# Substitutions in a minibinder against the phosphatase KdsC

The target was an archaeal 3-deoxy-D-manno-octulosonate 8-phosphate phosphatase, KdsC: MIEWPKEWAPISKEQLKIFSKIKLIIFDVDGVFTDGTIIRDEKGIEQRTFSVIDGHGISRLKNLGILVGAVSREPSEITKSRMKKLKIDEIHIGSDDKSITVKEILKRRKIDTNDVAFMGDDIPDLRAFNEVGIKLAPANAQPQVRNQSDWITLASGGHGAVREVCEVIIHSVEFSRQSD

The starting binder had 67 residues: MEVVARVEGNVVVLEGAGGRLYVEPSKSSPTLLRTEEGRRAVARRAIAFYRRHFNAPDARLVFEEDR

In silico complex, binder last:
Amino acid sequence: MIEWPKEWAPISKEQLKIFSKIKLIIFDVDGVFTDGTIIRDEKGIEQRTFSVIDGHGISRLKNLGILVGAVSREPSEITKSRMKKLKIDEIHIGSDDKSITVKEILKRRKIDTNDVAFMGDDIPDLRAFNEVGIKLAPANAQPQVRNQSDWITLASGGHGAVREVCEVIIHSVEFSRQSD
Amino acid sequence: MEVVARVEGNVVVLEGAGGRLYVEPSKSSPTLLRTEEGRRAVARRAIAFYRRHFNAPDARLVFEEDR
């Protein structure tokens, strides 16, 4: 069994069994892939910062056949382009109601809610939590979101939180295979 | 060089000799800047971008309320 590093949040054997069944992980973008801010200069040029290590984690998940989604209420062509470059399976940027979006994905993909995880950082994400079986948050999520989460990363959004989730899911699948 | 962080409504403004940056919460993270701790954390992360964007590698962040 691959040892789980101290840099990442602890996970129980019961949680490993649950996480090993994930078929789809949906990430909120802002506050998860990013730190939740938009920086604009005097000319109106926008900047968002994405962590490069998150992309490697997503690639590893996709190699296991696990689908990845990204949802955001913020309309942004920069975000859409980044998600396409990462080869995200479900890209829903500029969606005002994340719960409706999640329901539509699950129906179209014929995925049971118990096999779906969602990661969010702020109060609007609580509506999406109601549509999934596994609720995740980054370290910097609002208290209300953390309190309803099943697992909270040690990393903050924009600083490896997505990578940490990818790695715990991979670890969970590996744990399940060794238990056979 | 001082870069002063101040609050204008729901926006943190970083202002120095090189120019001005506006740091605001995305629609997906609307409560991010509602606390002083949130505003300070955001400003501390944004100074790195200020340095690169305005070519001001020695820019130093100062909070308006601390002056």

All structures and outcomes here came from computation, and none was measured.

The site included a target strand running from Thr37 to Asp41, which paired with the binder's third strand and also met its first helix. Beside it lay a pocket lined by the target's acidic Asp28, Asp30, Asp121 and Asp122, with Ser72, Arg73, Glu74 and Lys98 nearby. The binder's loop from Ser26 to Leu32 occupied this region. Each variant was compared with the current lead, initially the starting design.

## p.Glu24Asp

Binder Glu24 paired its backbone with target Ile38 and formed a salt bridge with target Arg40. With p.Glu24Asp applied, predicted binding went down.

Aspartate kept the backbone bond but lost Arg40, probably because it was a carbon shorter. The binder also shifted, and its Ser26 lost the backbone bond to target Gly36. Conserving the charge did not conserve the interaction.

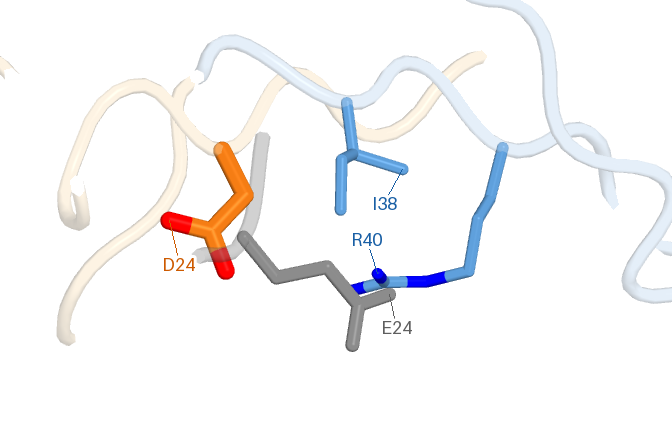
The p.Glu24Asp substitution, with the old side chain gray, the new one orange, and target Ile38 and Arg40 blue. Here and below, any dashes link polar atoms that lie close in one sampled model; the text goes by what most predictions agree on, which may be fewer bonds.

## p.Glu24Leu

This substitution replaced the same salt-bridging glutamate with a hydrophobic residue. The modelled complex was about as tight as with the current lead.

Leucine retained the backbone bond to target Ile38 and rested against target Arg40. Arginine has a hydrocarbon stretch as well as a charged tip, so packing could plausibly stand in for the salt bridge.

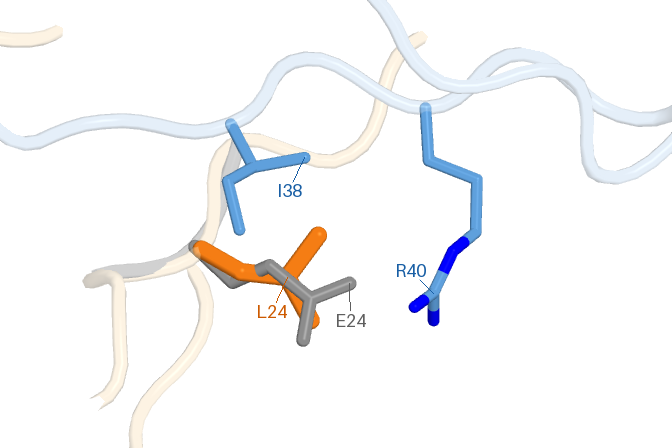
Binder p.Glu24Leu beside target Ile38 and Arg40.

## p.Lys27Arg

In the binder's loop, Lys27 lay against target Arg73 and Glu74, hydrogen bonding to both through its backbone. Computed binding by the p.Lys27Arg variant resembled that of the current lead.

Arginine kept the Glu74 contacts and formed a salt bridge with target Asp96, but traded the Arg73 contacts for a close approach of like charges. Gain and loss may have cancelled.

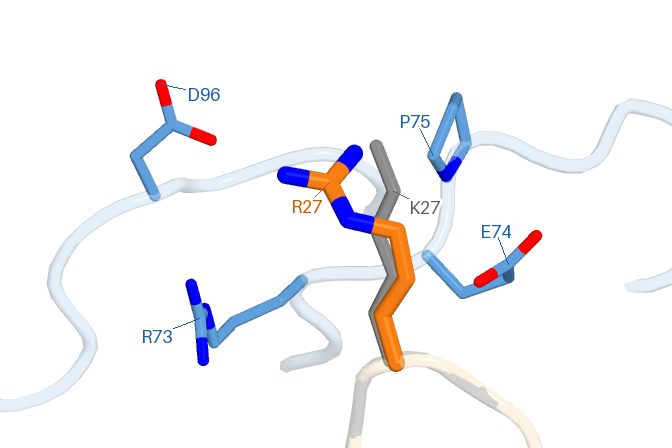
Binder p.Lys27Arg with target Arg73, Glu74, Pro75 and Asp96.

## p.Val23Leu

Val23, on the binder's pairing strand, touched target Thr37 and Ile39. When p.Val23Leu was applied, predicted binding stayed flat.

Leucine held on to Ile39 alone, while binder Leu32 picked up Thr37. The packing seemed to have been redistributed without net benefit.

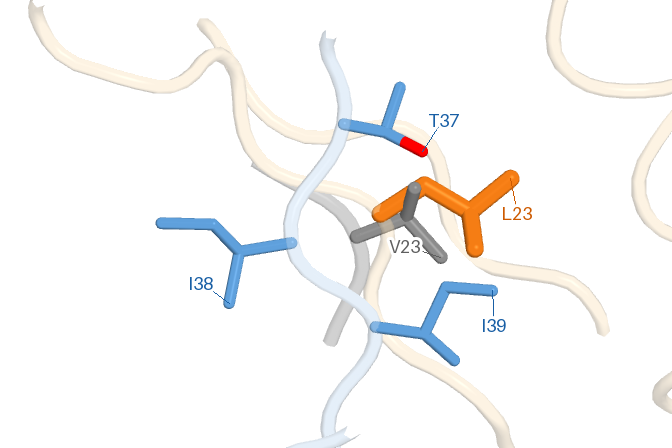
Binder p.Val23Leu alongside target Thr37, Ile38 and Ile39.

## p.Tyr22Lys

Binder Tyr22 paired its backbone with target Arg40 and leaned on target Asp41 and Glu42. The complex bearing p.Tyr22Lys was predicted to be about as tight as with the current lead.

Lysine preserved only the backbone bond and made no salt bridge to either acid. This suggested that the position contributed mainly through strand pairing.

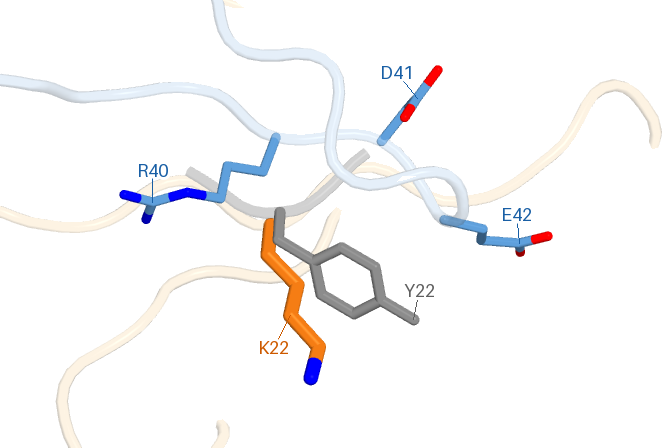
Binder p.Tyr22Lys near target Arg40, Asp41 and Glu42.

## p.Glu24Tyr

Here an aromatic ring replaced the binder glutamate that bridged to target Arg40. Predicted binding was comparable to that of the current lead.

Tyrosine kept the strand pairing, packed against target Ile38 and Arg40, and hydrogen bonded to target Arg40 and Glu46. The added contacts apparently just compensated for the salt bridge. Glutamate, leucine and tyrosine all reached Arg40, whereas aspartate did not.

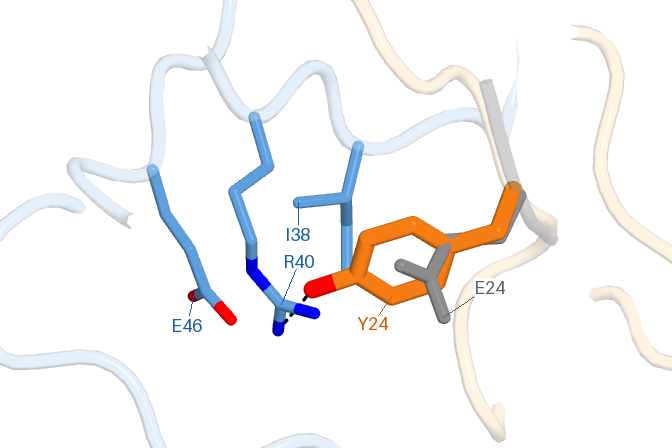
Binder p.Glu24Tyr with target Ile38, Arg40 and Glu46.

## p.Ser28Asp

Binder Ser28, in the loop, hydrogen bonded to the backbone of target Arg73. With p.Ser28Asp applied, predicted binding rose sharply, and this variant became the current lead.

The aspartate kept that bond, formed a salt bridge with target Lys98, and hydrogen bonded to target Ser72 and the backbone of target Asp30. It nestled against the target's Asp28, Asp30 and Ser72, while binder Ser26 gained a hydrogen bond to Asp30.

An acid so close to other acids would normally be repelled. The likely explanation was that the lysine and the well-placed hydrogen bond donors suited a carboxylate enough to outweigh that cost.

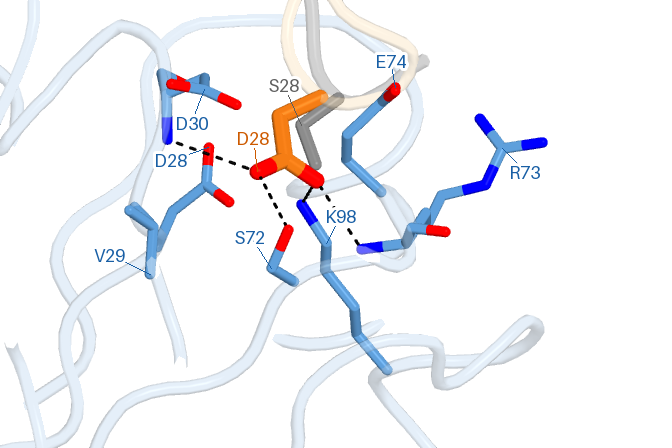
Binder p.Ser28Asp among target Asp28, Asp30, Ser72, Arg73 and Lys98.

## p.His53Lys

On the binder's helix, His53 touched and hydrogen bonded to target Asp41. The modelled complex bearing p.His53Lys was little different in strength from that of the current lead.

Lysine stayed against Asp41 and formed a salt bridge. Charged groups pay to shed water, so the ion pair may have been worth no more than the hydrogen bond.

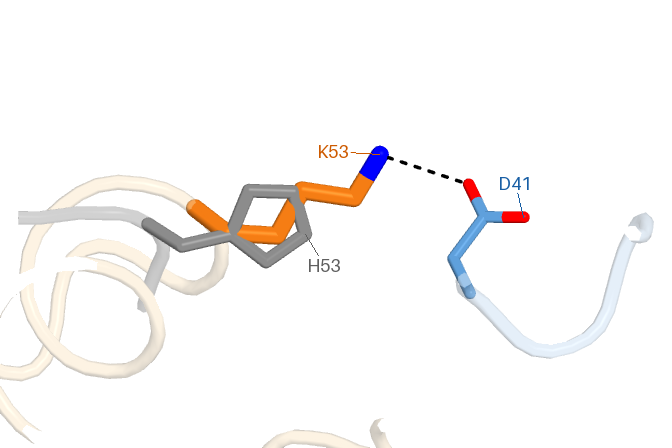
Binder p.His53Lys next to target Asp41.

## p.Pro25Asn

Binder Pro25, where the strand led into the loop, only grazed target Gly36. Predicted binding by the p.Pro25Asn variant trailed that of the current lead.

Asparagine made equally little contact, but its neighbors changed. Binder Ser26 lost its hydrogen bond to target Asp30, and binder Lys27 lost its packing with target Arg73 and its backbone bond to target Glu74. New contacts from binder Leu32 and Leu33 to target Asp35 and Thr37, respectively, did not compensate. Proline's rigidity had probably helped position the loop.

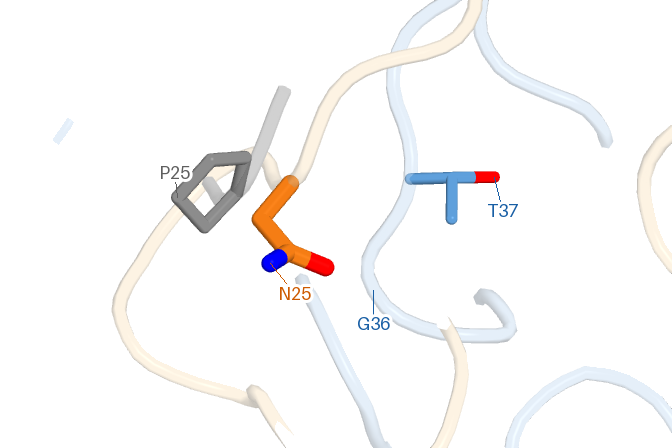
Binder p.Pro25Asn near target Gly36 and Thr37.

## p.Asp28Leu

Binder Asp28 bridged to target Lys98 and hydrogen bonded within the pocket. When p.Asp28Leu was applied, computed binding fell steeply.

Leucine lost those interactions and touched target Asn140 instead. The binder moved, and its Ser26 let go of target Asp30. Although similar in shape to aspartate, leucine presumably had nothing to offer the pocket's polar groups.

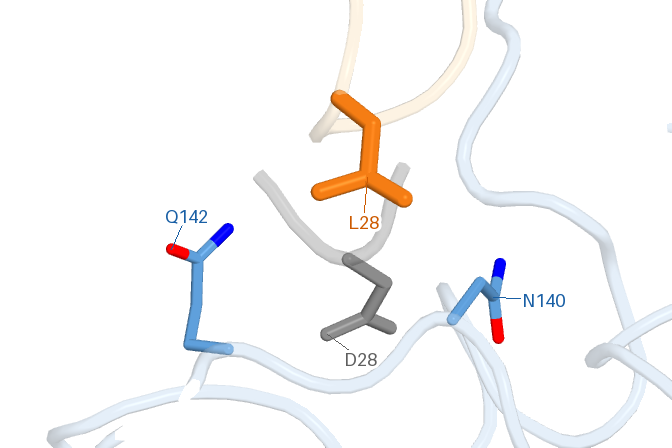
Binder p.Asp28Leu with target Asn140 and Gln142, the old binder overlaid on the new pose.

## p.Phe49Asn

Phe49, on the binder's helix, rested against target Ile39 and Gln47. The complex bearing p.Phe49Asn was predicted to be tighter, so this substitution joined p.Ser28Asp in the current lead.

Asparagine still touched Ile39 and now hydrogen bonded to Gln47, as did binder His53. A smaller polar side chain probably suited the glutamine's amide better than the ring had.

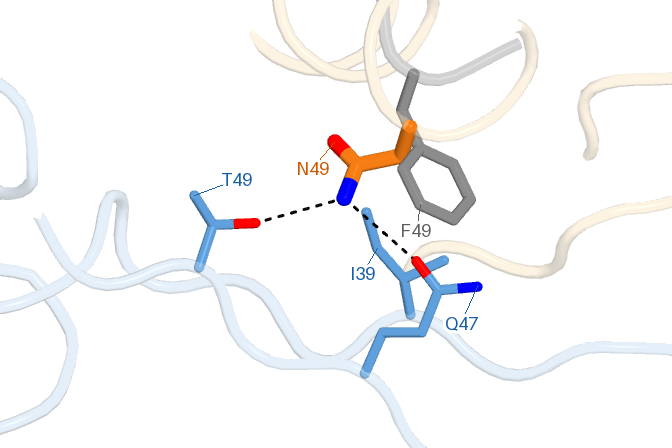
Binder p.Phe49Asn with target Ile39, Gln47 and Thr49.

## p.Leu32Tyr

Leu32, in the binder's loop, sat against target Gly36. Modelled binding by the p.Leu32Tyr variant fell short of that of the current lead.

Tyrosine lay against target Asp35 instead. Binder Asp28 gained a salt bridge to target Arg73, but lost its packing against target Asp28 and Asp30 and its bond to the Asp30 backbone. The larger ring may have nudged the loop's aspartate out of place.

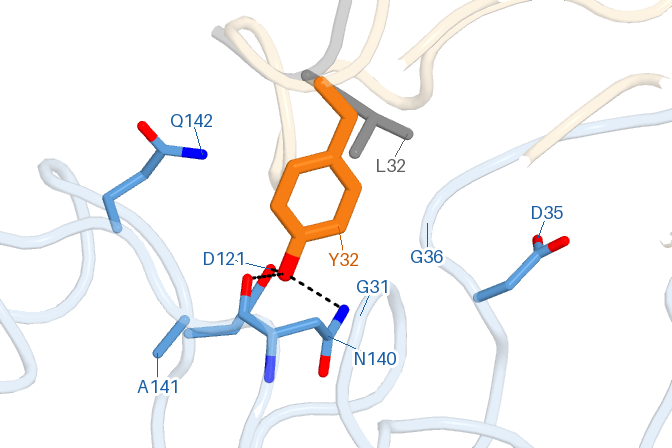
Binder p.Leu32Tyr among target residues including Asp35, Gly36, Asp121 and Asn140.

## p.Lys27Leu

Binder Lys27 contacted target Arg73 and Glu74 through packing and backbone hydrogen bonds. With p.Lys27Leu applied, predicted binding held roughly level.

Leucine reproduced those contacts, suggesting that the positive charge was dispensable. Binder Asp28 lost its bond to the backbone of target Asp30 at no evident cost.

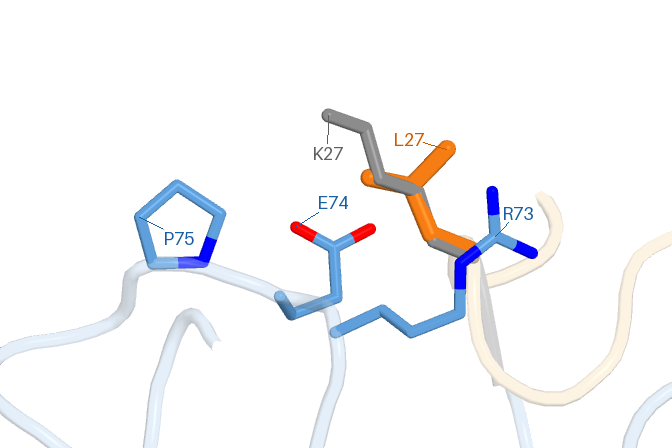
Binder p.Lys27Leu beside target Arg73, Glu74 and Pro75.

## p.Asp28Ser

This reversion removed the binder carboxylate that engaged target Lys98, Ser72 and Asp30, leaving binder Asn49 in place. The predicted complex was looser than with the current lead.

Serine kept only the bond to the backbone of target Arg73, supporting the idea that the aspartate's wider network accounted for its advantage.

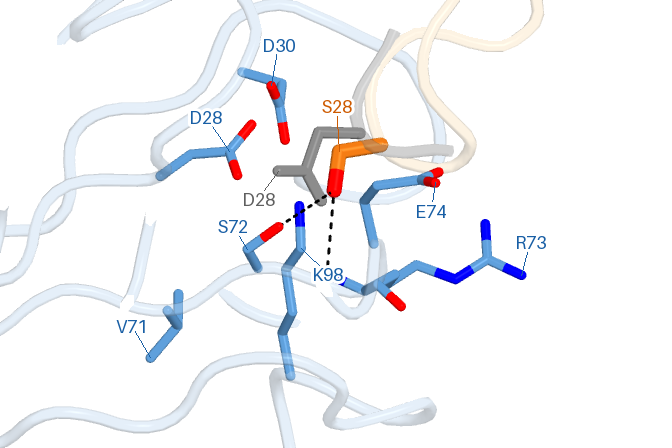
Binder p.Asp28Ser with target Asp28, Asp30, Ser72, Arg73 and Lys98.

## p.Lys27Trp

Tryptophan replaced the binder lysine lying along target Arg73 and Glu74. Computed binding by this variant lagged behind that of the current lead.

The backbone bonds survived, and the ring met target Glu74 and Pro75. Binder Asp28 gained contacts with target Arg73 and Glu74 but lost its packing against target Asp28 and Asp30, along with the Asp30 backbone bond. That packing had survived arginine's absence of effect on the loop or leucine's in no comparable way except with p.Lys27Leu, where only the bond was lost. As with p.Leu32Tyr, a bulky ring had probably unseated the aspartate.

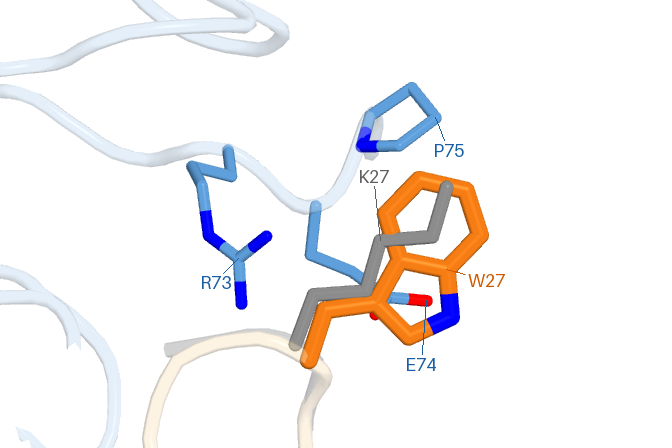
Binder p.Lys27Trp with target Arg73, Glu74 and Pro75.

## p.Asp28Ala

This substitution trimmed binder Asp28, the partner of target Lys98 and Ser72, to a methyl side chain. Predicted binding dropped greatly.

Alanine merely touched target Asp30. Binder Ser26 also lost its hydrogen bond to that residue, and binder Lys27 its packing against target Arg73. Alanine and leucine both cost more than serine, plausibly because neither side chain could hydrogen bond.

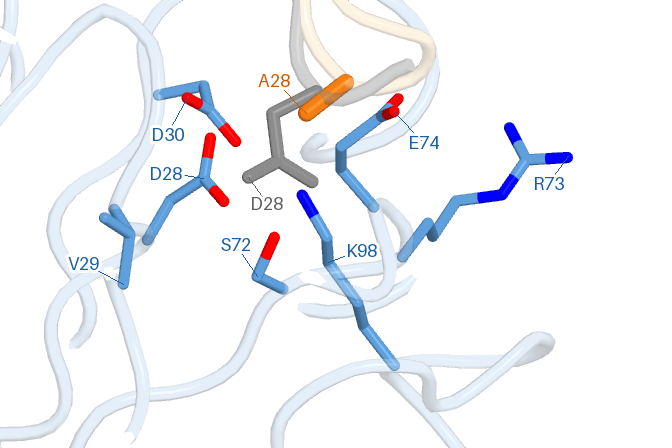
Binder p.Asp28Ala among target Asp28, Asp30, Ser72, Arg73 and Lys98.

## The final design: p.Ser28Asp + p.Phe49Asn

The best design carried p.Ser28Asp + p.Phe49Asn: MEVVARVEGNVVVLEGAGGRLYVEPSKDSPTLLRTEEGRRAVARRAIANYRRHFNAPDARLVFEEDR

It was predicted to bind far better than the starting design, and its interface was modelled with confidence.

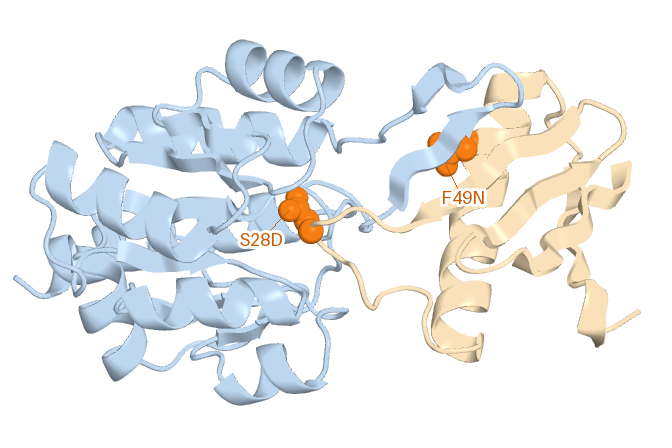
The final complex, with the target pale blue, the binder pale orange, and the side chains of p.Ser28Asp + p.Phe49Asn as orange spheres.

## What this target wanted from a binder

Above all, the predictions favored aspartate at binder position 28, reaching target Lys98, Ser72 and nearby backbone groups despite the acidic surroundings. They also favored asparagine over phenylalanine at binder position 49, facing target Gln47.

Backbone pairing through binder positions 22 and 24 persisted across side chain changes, though position 24 appeared to need a residue that reached target Arg40. Binder position 23 accepted valine or leucine, position 27 lysine, arginine or leucine, and position 53 histidine or lysine.

The predictions disfavored serine and especially nonpolar residues at binder position 28, aspartate at 24, asparagine in place of Pro25, and the large aromatics tried at 27 and 32. New contacts around the loop did not pay when they came with a poorer fit in the pocket.